# Nanobody design against a bacterial dUTP diphosphatase

The target is a bacterial dUTP diphosphatase, an enzyme that hydrolyzes dUTP and so helps keep uracil out of DNA.

Target sequence: MQKNDEILYIKRINKFKLPLPAYHKGNGLDLRTSQNITLKPGKKVLVPTGFSIALPKDSIGLIKDRSSLAKKSLHVLAGVIDEDYRGEIGILLINLGKETFHAEKGSRIAQLLILPTKKVKVVEKKKLSLTSRGKNGWGSSGLS

The binder is a 112-residue nanobody.

Starting sequence: EVQLVESGGGLVQAGGSLRLSCVASGIEIKLLLIAWYRQPPGNERDWVATISFSRPEYADSVKGRFTVSRDNAKNTLYLQMNSLEPEDTATYYCWDRILKIWGQGTLVTVSS

In silico complex, binder last:
Amino acid sequence: MQKNDEILYIKRINKFKLPLPAYHKGNGLDLRTSQNITLKPGKKVLVPTGFSIALPKDSIGLIKDRSSLAKKSLHVLAGVIDEDYRGEIGILLINLGKETFHAEKGSRIAQLLILPTKKVKVVEKKKLSLTSRGKNGWGSSGLS
Amino acid sequence: EVQLVESGGGLVQAGGSLRLSCVASGIEIKLLLIAWYRQPPGNERDWVATISFSRPEYADSVKGRFTVSRDNAKNTLYLQMNSLEPEDTATYYCWDRILKIWGQGTLVTVSS
């Protein structure tokens, strides 16, 4: 596990004085659009947030839907932010609903999760070890 | 299918100019966070320039000599390269951060 006192550094890119991304409710940092949005059904838009970030070591950023907007069928596409990305955070949205979506500059339109990562070596095996459901332990594979 | 295709490379004398184009297909270029990279012979790819939401940024080695721009109507990203130096010799690529796709590259050779 990564240290609990990790820091996310944020740089303001544009001249709009939007609030910094912050936790509001739950585990995601709110991301706001730095422009007005009018998004017709079936269409996509890439909106600026006005910020770039420096992720903590061994982490990724993941841009995800806000549930209130997902109820209106607004969906975030892609959204993985690699550890070394320093450009402006953009949010790619698609309107899967039947009505045009509107949001004013400054509206919270997505959230950013900061997730730890593991780097793994991928090794193929003919058999995988067994698990014991509900015991939290690993049994020996011994089934070869 | 989304594709990025670079063009405009070639052989140019030091002090000369070239304009590179990167045409996006399968998606509107305004939906991309797209940048220019270059790979000198035998080296890794280096960032050159980005235009994010119409804001250009440049690597220090090209500031004042290169200009990045985007024409949404033509679905094209441009790199205007002036005052070229032999050290600018490289294969130039465009790259999109959102979809993480590369173009095939266009070779620029700057002779002394």
């Amino acid at each position: 596990m990564q240290k609990n006192d990790e820091i996310l550094y944020i740089k303001r890119i544009n001249k709009f004085k939007l609030p910094l991304p912050a936790y509001h409710k739950g585990n995601g940092l709110d991301l706001r659009t730095s422009q007005n949005i009018t998004l017709k059904p079936g269409k996509k838009v890439l909106v600026p947030t006005g910020f770039s970030i420096a992720l903590p070591k061994d982490s990724i950023g993941l841009i995800k839907d806000r549930s209130s907007l997902a109820k209106k069928s607004l969906h975030v596409l892609a959204g993985v932010i690699d550890e070394d990305y320093r450009g402006e955070i953009g949010i790619l949205l698609i309107n899967l609903g039947k009505e045009t979506f509107h949001a004013e500059k400054g509206s919270r339109i997505a959230q950013l999760l900061i997730l730890p990562t593991k780097k793994v070596k991928v090794v193929e095996k003919k058999k995988l070890s067994l698990t014991s459901r509900g015991k939290n332990g690993w049994g020996s594979s011994g089934l070869s | 299918e989304v594709q990025l295709v670079e063009s405009g490379g070639g052989l140019v004398q030091a002090g000369g100019s070239l304009r590179l184009s990167c045409v996006a297909s399968g998606i509107e270029i305004k939906l991309l966070l797209i940048a220019w990279y270059r790979q000198p012979p035998g080296n890794e790819r280096d960032w050159v320039a980005t235009i994010s939401f119409s804001r250009p940024e440049y690597a220090d080695s090209v500031k004042g000599r290169f200009t990045v721009s985007r024409d949404n109507a033509k679905n094209t990203l441009y790199l205007q390269m002036n005052s070229l130096e032999p050290e600018d010799t490289a294969t130039y690529y465009c790259w999109d951060r959102i979809l993480k796709i590369w173009g095939q590259g266009t070779l620029v050779t700057v002779s002394s």

The target site comprises strand residues Lys44 to Pro48, Gly90 and Leu92, together with loop residues Ile13, Ala78, Val80, Asp82 and Asp84 to Ile89. Numbering is sequential along each chain and follows no antibody scheme.

All structures and outcomes here come from computation, not from experiment. Each round makes a substitution in the template, the best design so far, and is compared with it.

## 1. Phe53 to His

Binder Phe53, in CDR2, packs against target Leu46, Val47, Pro48 and Glu88. Our model suggests that His here greatly hinders recognition of the target. The variant has no reliable docked structure. A smaller, more polar ring probably suits this largely nonpolar patch poorly. Phe53 stays.

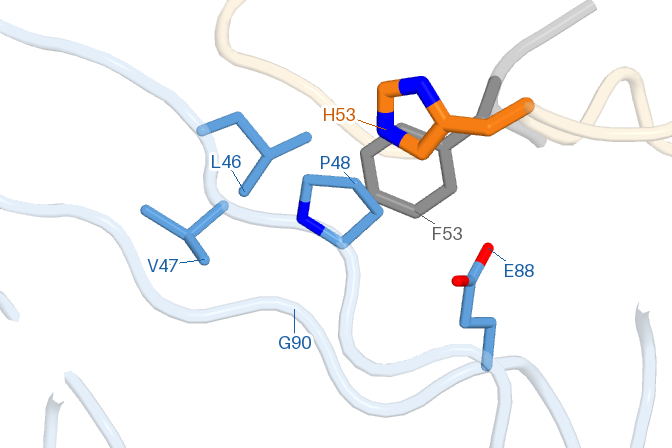
Phe53 to His, with the old side chain in gray, the new one in orange, and target Leu46, Val47, Pro48, Glu88 and Gly90 in blue. The close-ups each come from a single predicted structure, whose polar contacts are dashed; the text goes by what most predictions agree on, which may be fewer bonds.

## 2. Arg55 to Phe

Arg55, also in CDR2, rests on target Ile13 and forms a salt bridge with Glu88. After the change to Phe, the binder is predicted to bind more loosely. The ring only grazes Ile13 and cannot pair with a carboxylate, which may explain the loss. Arg55 is retained.

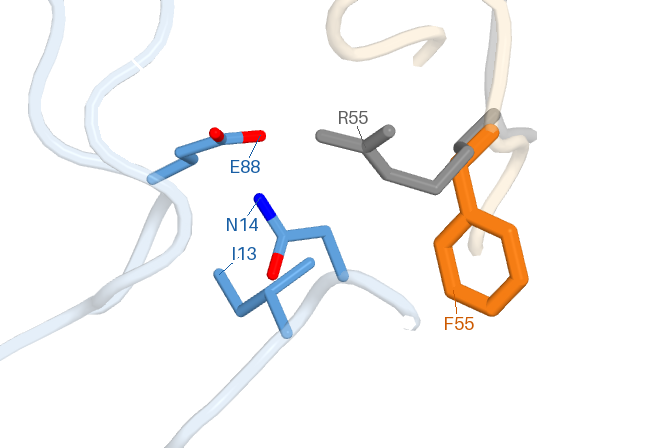
Arg55 to Phe, with target Ile13, Asn14 and Glu88.

## 3. Leu32 to Tyr

Leu32, in CDR1, lightly touches target Leu46. The Tyr substitution is predicted to underperform the template by a wide margin. Its placement on the target is uncertain. So faint an original contact explains little, but the larger side chain may disturb the loop. The substitution is dropped.

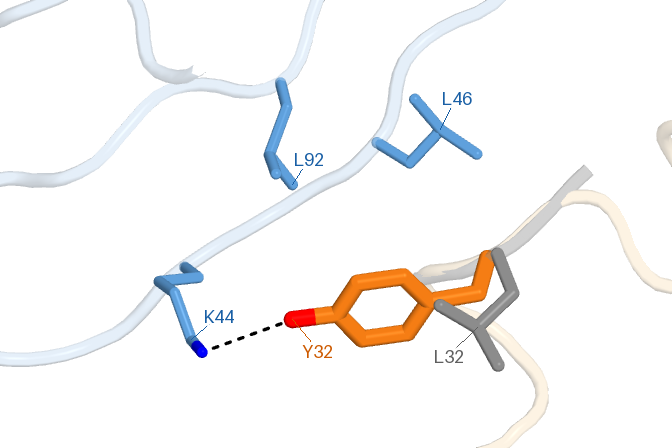
Leu32 to Tyr, with target Lys44, Leu46 and Leu92.

## 4. Leu31 to Ala

CDR1 residue Leu31 lies against target Lys44, Val45, Leu46 and Leu92. Against the template, the Ala variant loses heavily on predicted affinity. No dependable complex emerges. A methyl group presumably cannot cover the strand surface that leucine buries, and Leu31 is kept.

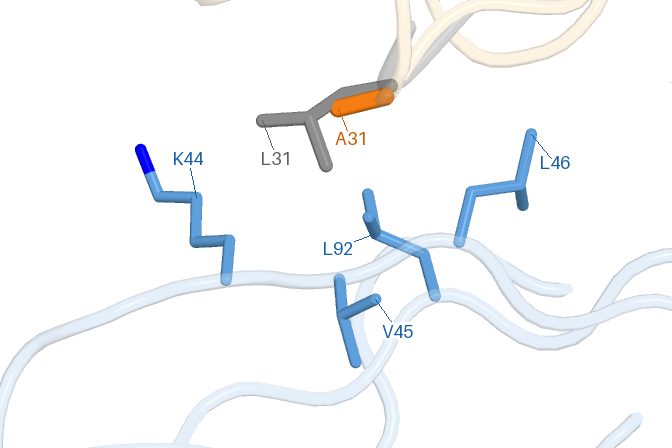
Leu31 to Ala, with target Lys44, Val45, Leu46 and Leu92.

## 5. Leu33 to Ser

Leu33, in CDR1, packs against target Leu46. Once Ser is introduced, the nanobody is expected to be a weaker binder. Ser33 only brushes Leu46 and Tyr85, and the salt bridge from binder Arg55 to Glu88 disappears. Reduced nonpolar packing is a likely cause. The template is unchanged.

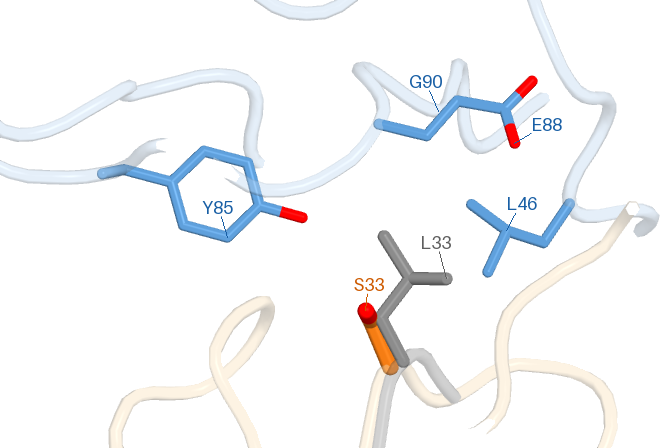
Leu33 to Ser, with target Leu46, Tyr85, Glu88 and Gly90.

## 6. Lys30 to Pro

Lys30, in CDR1, makes marginal contact with target Leu46. Our model suggests that Pro here hinders recognition. The binding mode cannot be assigned with confidence. Proline restricts the backbone and lacks an amide hydrogen, so it may distort the loop that presents binder Leu31. Lys30 stays.

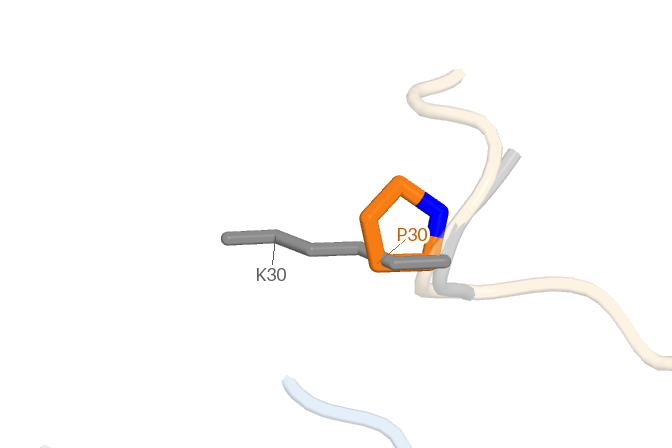
Lys30 to Pro, with no target residue near enough to be drawn.

## 7. Leu32 to Arg

This round replaces CDR1 Leu32, which just reaches target Leu46, with a long cationic residue. After the substitution, the binder is expected to bind much more loosely. No reliable complex is obtained. As with Tyr, extra size may be the problem, possibly compounded by charge near a nonpolar surface. Leu32 remains.

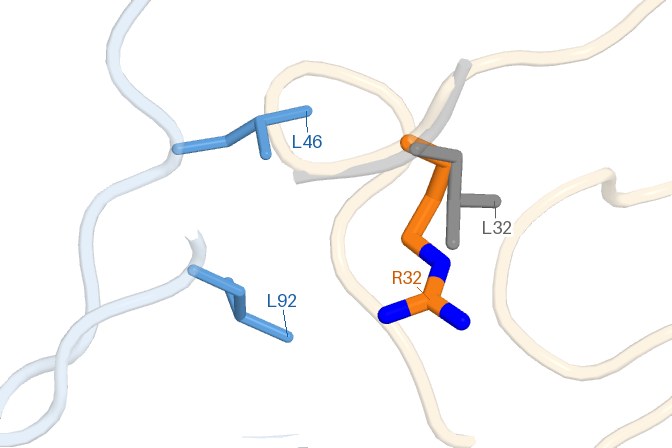
Leu32 to Arg, with target Leu46 and Leu92.

## 8. Leu33 to Ala

Ala replaces the CDR1 leucine at position 33, which sits against target Leu46. In the prediction, this variant underperforms the template. Ala33 keeps only a glancing contact with Leu46. Since both Ala and Ser fall short, lost side-chain volume is a likelier explanation than polarity alone. Leu33 is kept.

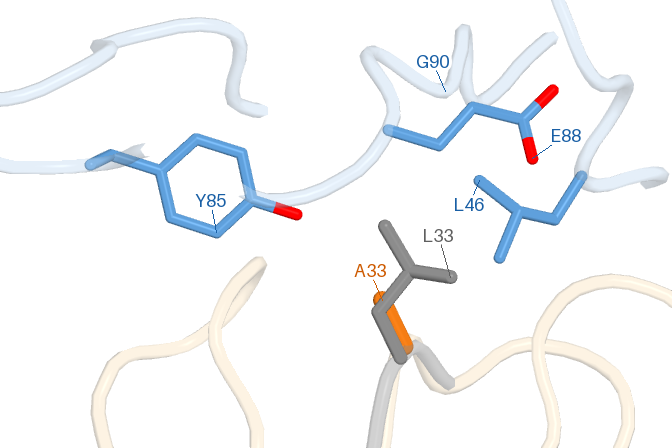
Leu33 to Ala, with target Leu46, Tyr85, Glu88 and Gly90.

## 9. Lys100 to Arg

Lys100, in CDR3, forms a salt bridge with target Asp82. Against the template, the Arg variant roughly ties on predicted affinity. Arg100 preserves the bridge and adds packing on Val80, with no clear benefit. Either cation appears to serve, and the template keeps Lys100.

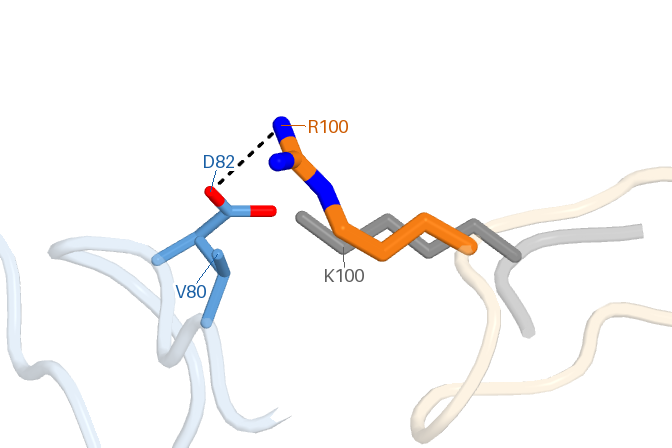
Lys100 to Arg, with target Val80 and Asp82.

## 10. Leu32 to Phe

Phe replaces CDR1 Leu32, whose contact with target Leu46 is slight. Once it is introduced, the nanobody is predicted to be a far weaker binder. Docking is again uncertain. Phe is nonpolar, so bulk or shape is the most plausible fault shared with Tyr and Arg. Leu32 stays.

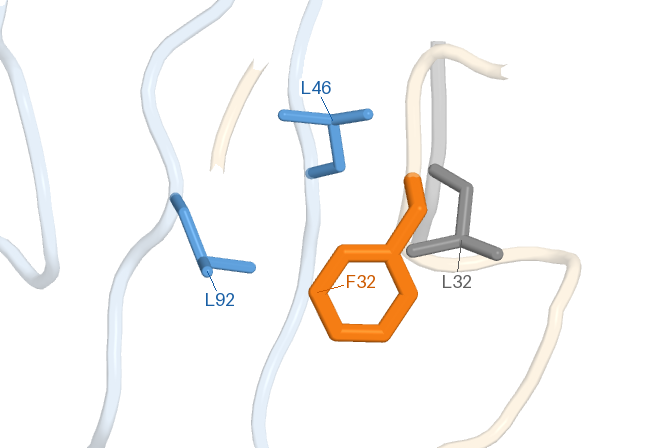
Leu32 to Phe, with target Leu46 and Leu92.

## 11. Arg97 to Trp

Arg97, in CDR3, packs against target Tyr85. Our model suggests that Trp here greatly enhances recognition. Trp97 packs on both Tyr85 and Asp82, while binder Arg55 loses its salt bridge with Glu88. The broad, rigid indole probably covers this target loop better than a flexible arginine, enough to outweigh that loss. This variant becomes the template.

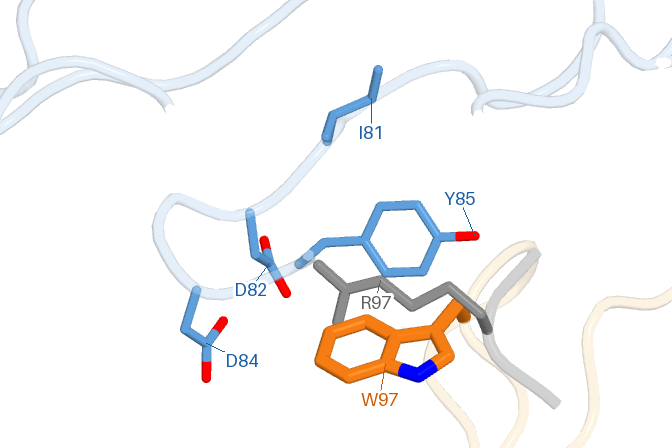
Arg97 to Trp, with target Ile81, Asp82, Asp84 and Tyr85.

## 12. Phe53 to Val

In the Trp97 template, CDR2 Phe53 contacts target Leu46, Val47, Pro48, Glu88 and Gly90. After the change to Val, the binder is predicted to bind much more loosely. Val53 packs only on Leu46 and Pro48. Its backbone hydrogen-bonds to Glu88, as do binder Ser52 and Ser54, but these new bonds evidently do not compensate. Taken with the His result, this points to a need for a large nonpolar side chain. Phe53 is retained.

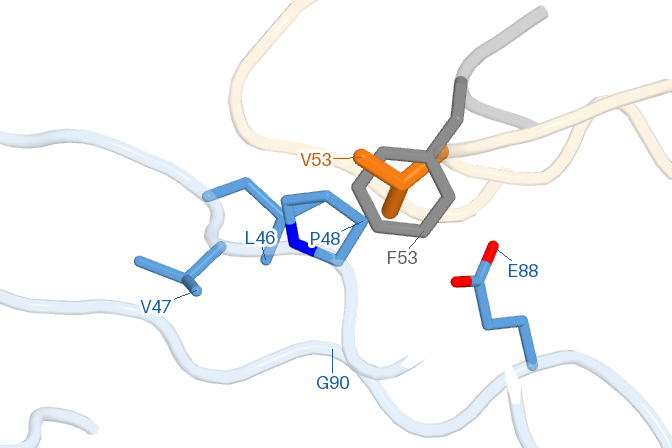
Phe53 to Val, with target Leu46, Val47, Pro48, Glu88 and Gly90.

## 13. Ser52 to Ala

Ser52, in CDR2, has no persistent target contact in this template. The Ala variant about matches the template in predicted binding. Ala52 also stays clear of the target, which may be why the swap matters little. Binder Arg55 regains its salt bridge with Glu88 without a net gain. Ser52 stays.

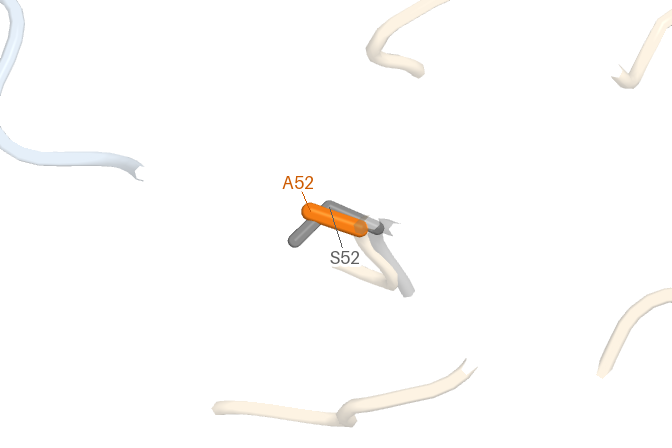
Ser52 to Ala, with no target residue close enough to be drawn.

## 14. Arg55 to Thr

CDR2 Arg55 makes no steady contact with the target in the current template. The Thr variant essentially ties with it on computed affinity. Thr55 makes no lasting contact either. Unlike in round 2, there is no salt bridge to lose, which probably accounts for the tolerance. Arg55 is kept.

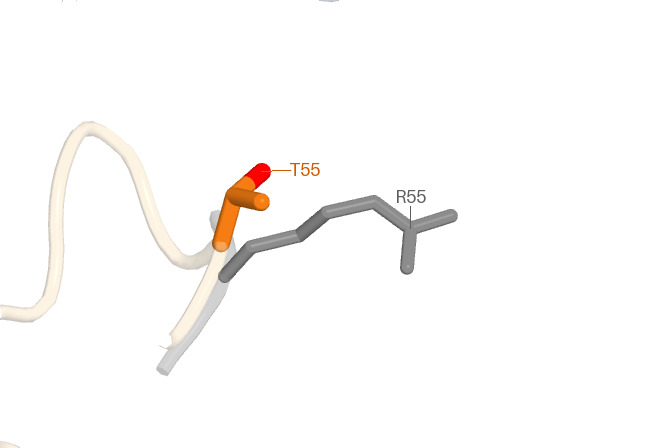
Arg55 to Thr, with no target residue within drawing range.

## 15. Leu32 to Phe

This substitution is now made alongside Trp97, with CDR1 Leu32 still grazing target Leu46. Once Phe is introduced, the nanobody is expected to be a weaker binder. The complex is modelled this time, and Phe32 merely skims Leu46. The contacts do not explain the loss, though it fits a poor tolerance for bulk. Leu32 remains.

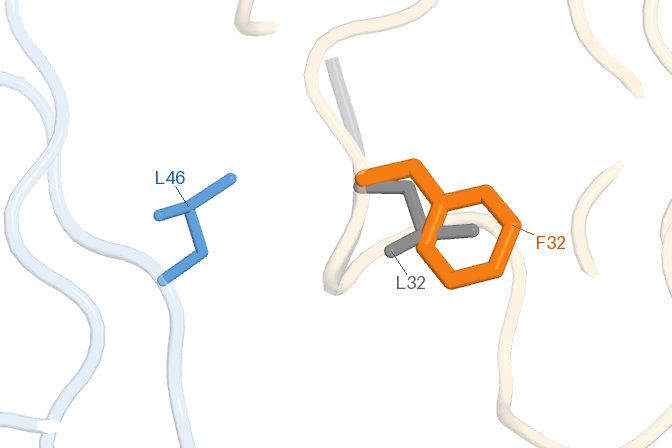
Leu32 to Phe in the Trp97 template, with target Leu46.

## 16. Ile34 to Leu

Ile34, in CDR1, has no stable contact with the target. Our model suggests that Leu here enhances recognition. Leu34 does not engage the target either, but binder Ser52 now packs on Gly87 and Glu88 and hydrogen-bonds to the Glu88 backbone. The effect is probably indirect, with altered packing inside the nanobody repositioning CDR2. This variant becomes the template.

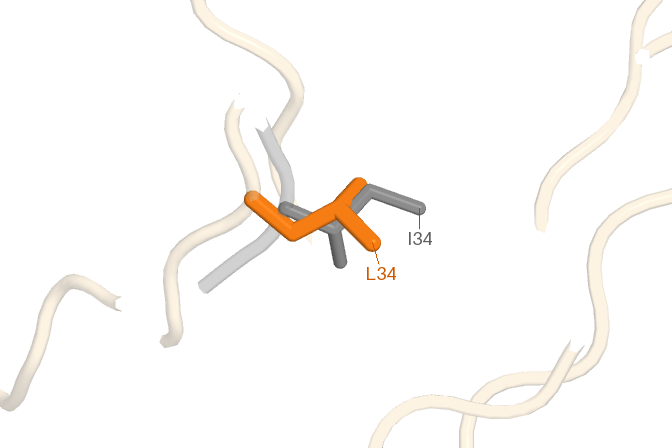
Ile34 to Leu, with no target residue near enough to be shown.

## 17. Ser52 to Lys

CDR2 Ser52 now sits against target Gly87 and Glu88, hydrogen-bonded to the latter's backbone. After the change to Lys, the binder is expected to bind far more loosely. Lys52 only brushes Ile13 and Glu88, the hydrogen bond is gone, and binder Trp97 loses its packing on Asp84. The long side chain probably cannot fit so close to the target loop, despite the nearby negative charge. Ser52 is retained.

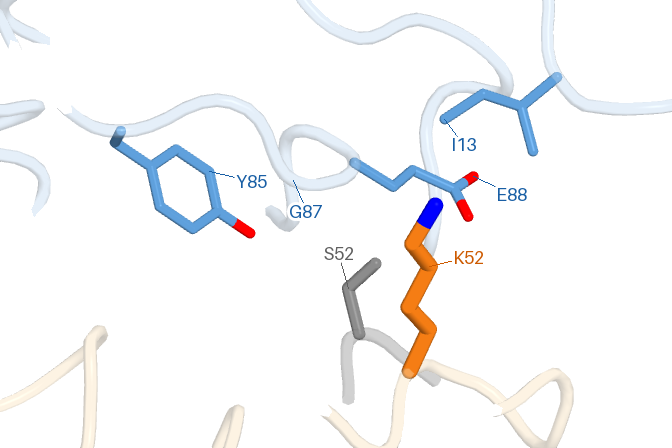
Ser52 to Lys, with target Ile13, Tyr85, Gly87 and Glu88.

## The resulting design

The best design carries Arg97 to Trp and Ile34 to Leu. It is predicted to bind far better than the starting nanobody, and its interface is modelled with confidence.

Final sequence: EVQLVESGGGLVQAGGSLRLSCVASGIEIKLLLLAWYRQPPGNERDWVATISFSRPEYADSVKGRFTVSRDNAKNTLYLQMNSLEPEDTATYYCWDWILKIWGQGTLVTVSS

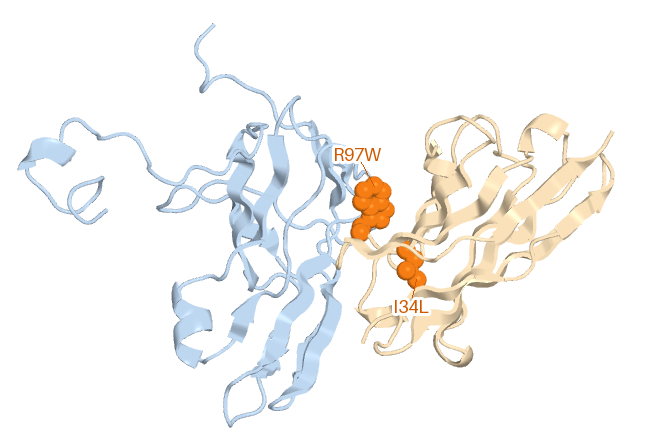
The final complex, with the target in pale blue, the binder in pale orange, and side chains that differ from the start as orange spheres.

## What the target wants from a binder

The predictions favor substantial nonpolar side chains over the target's strands. Binder Leu31 covers Lys44, Val45 and Leu92, Leu33 meets Leu46 and Tyr85, and Phe53 spans Leu46 to Pro48, Glu88 and Gly90. Binder Ile98 also packs on Leu46, though it is never varied.

On the target's acidic loop, they favor a broad aromatic, Trp97, against Asp82, Asp84 and Tyr85, with Lys or Arg at binder position 100 pairing with Asp82. A small residue at binder position 52 suits the close approach to Gly87 and Glu88, apparently helped by Leu34. The salt bridge from binder Arg55 seems dispensable once Trp97 is present.

The predictions disfavor shrinking binder Leu31, Leu33 or Phe53, enlarging Leu32, and placing Pro at position 30 or Lys at position 52. New hydrogen bonds to target Glu88 are not expected to make up for lost nonpolar packing.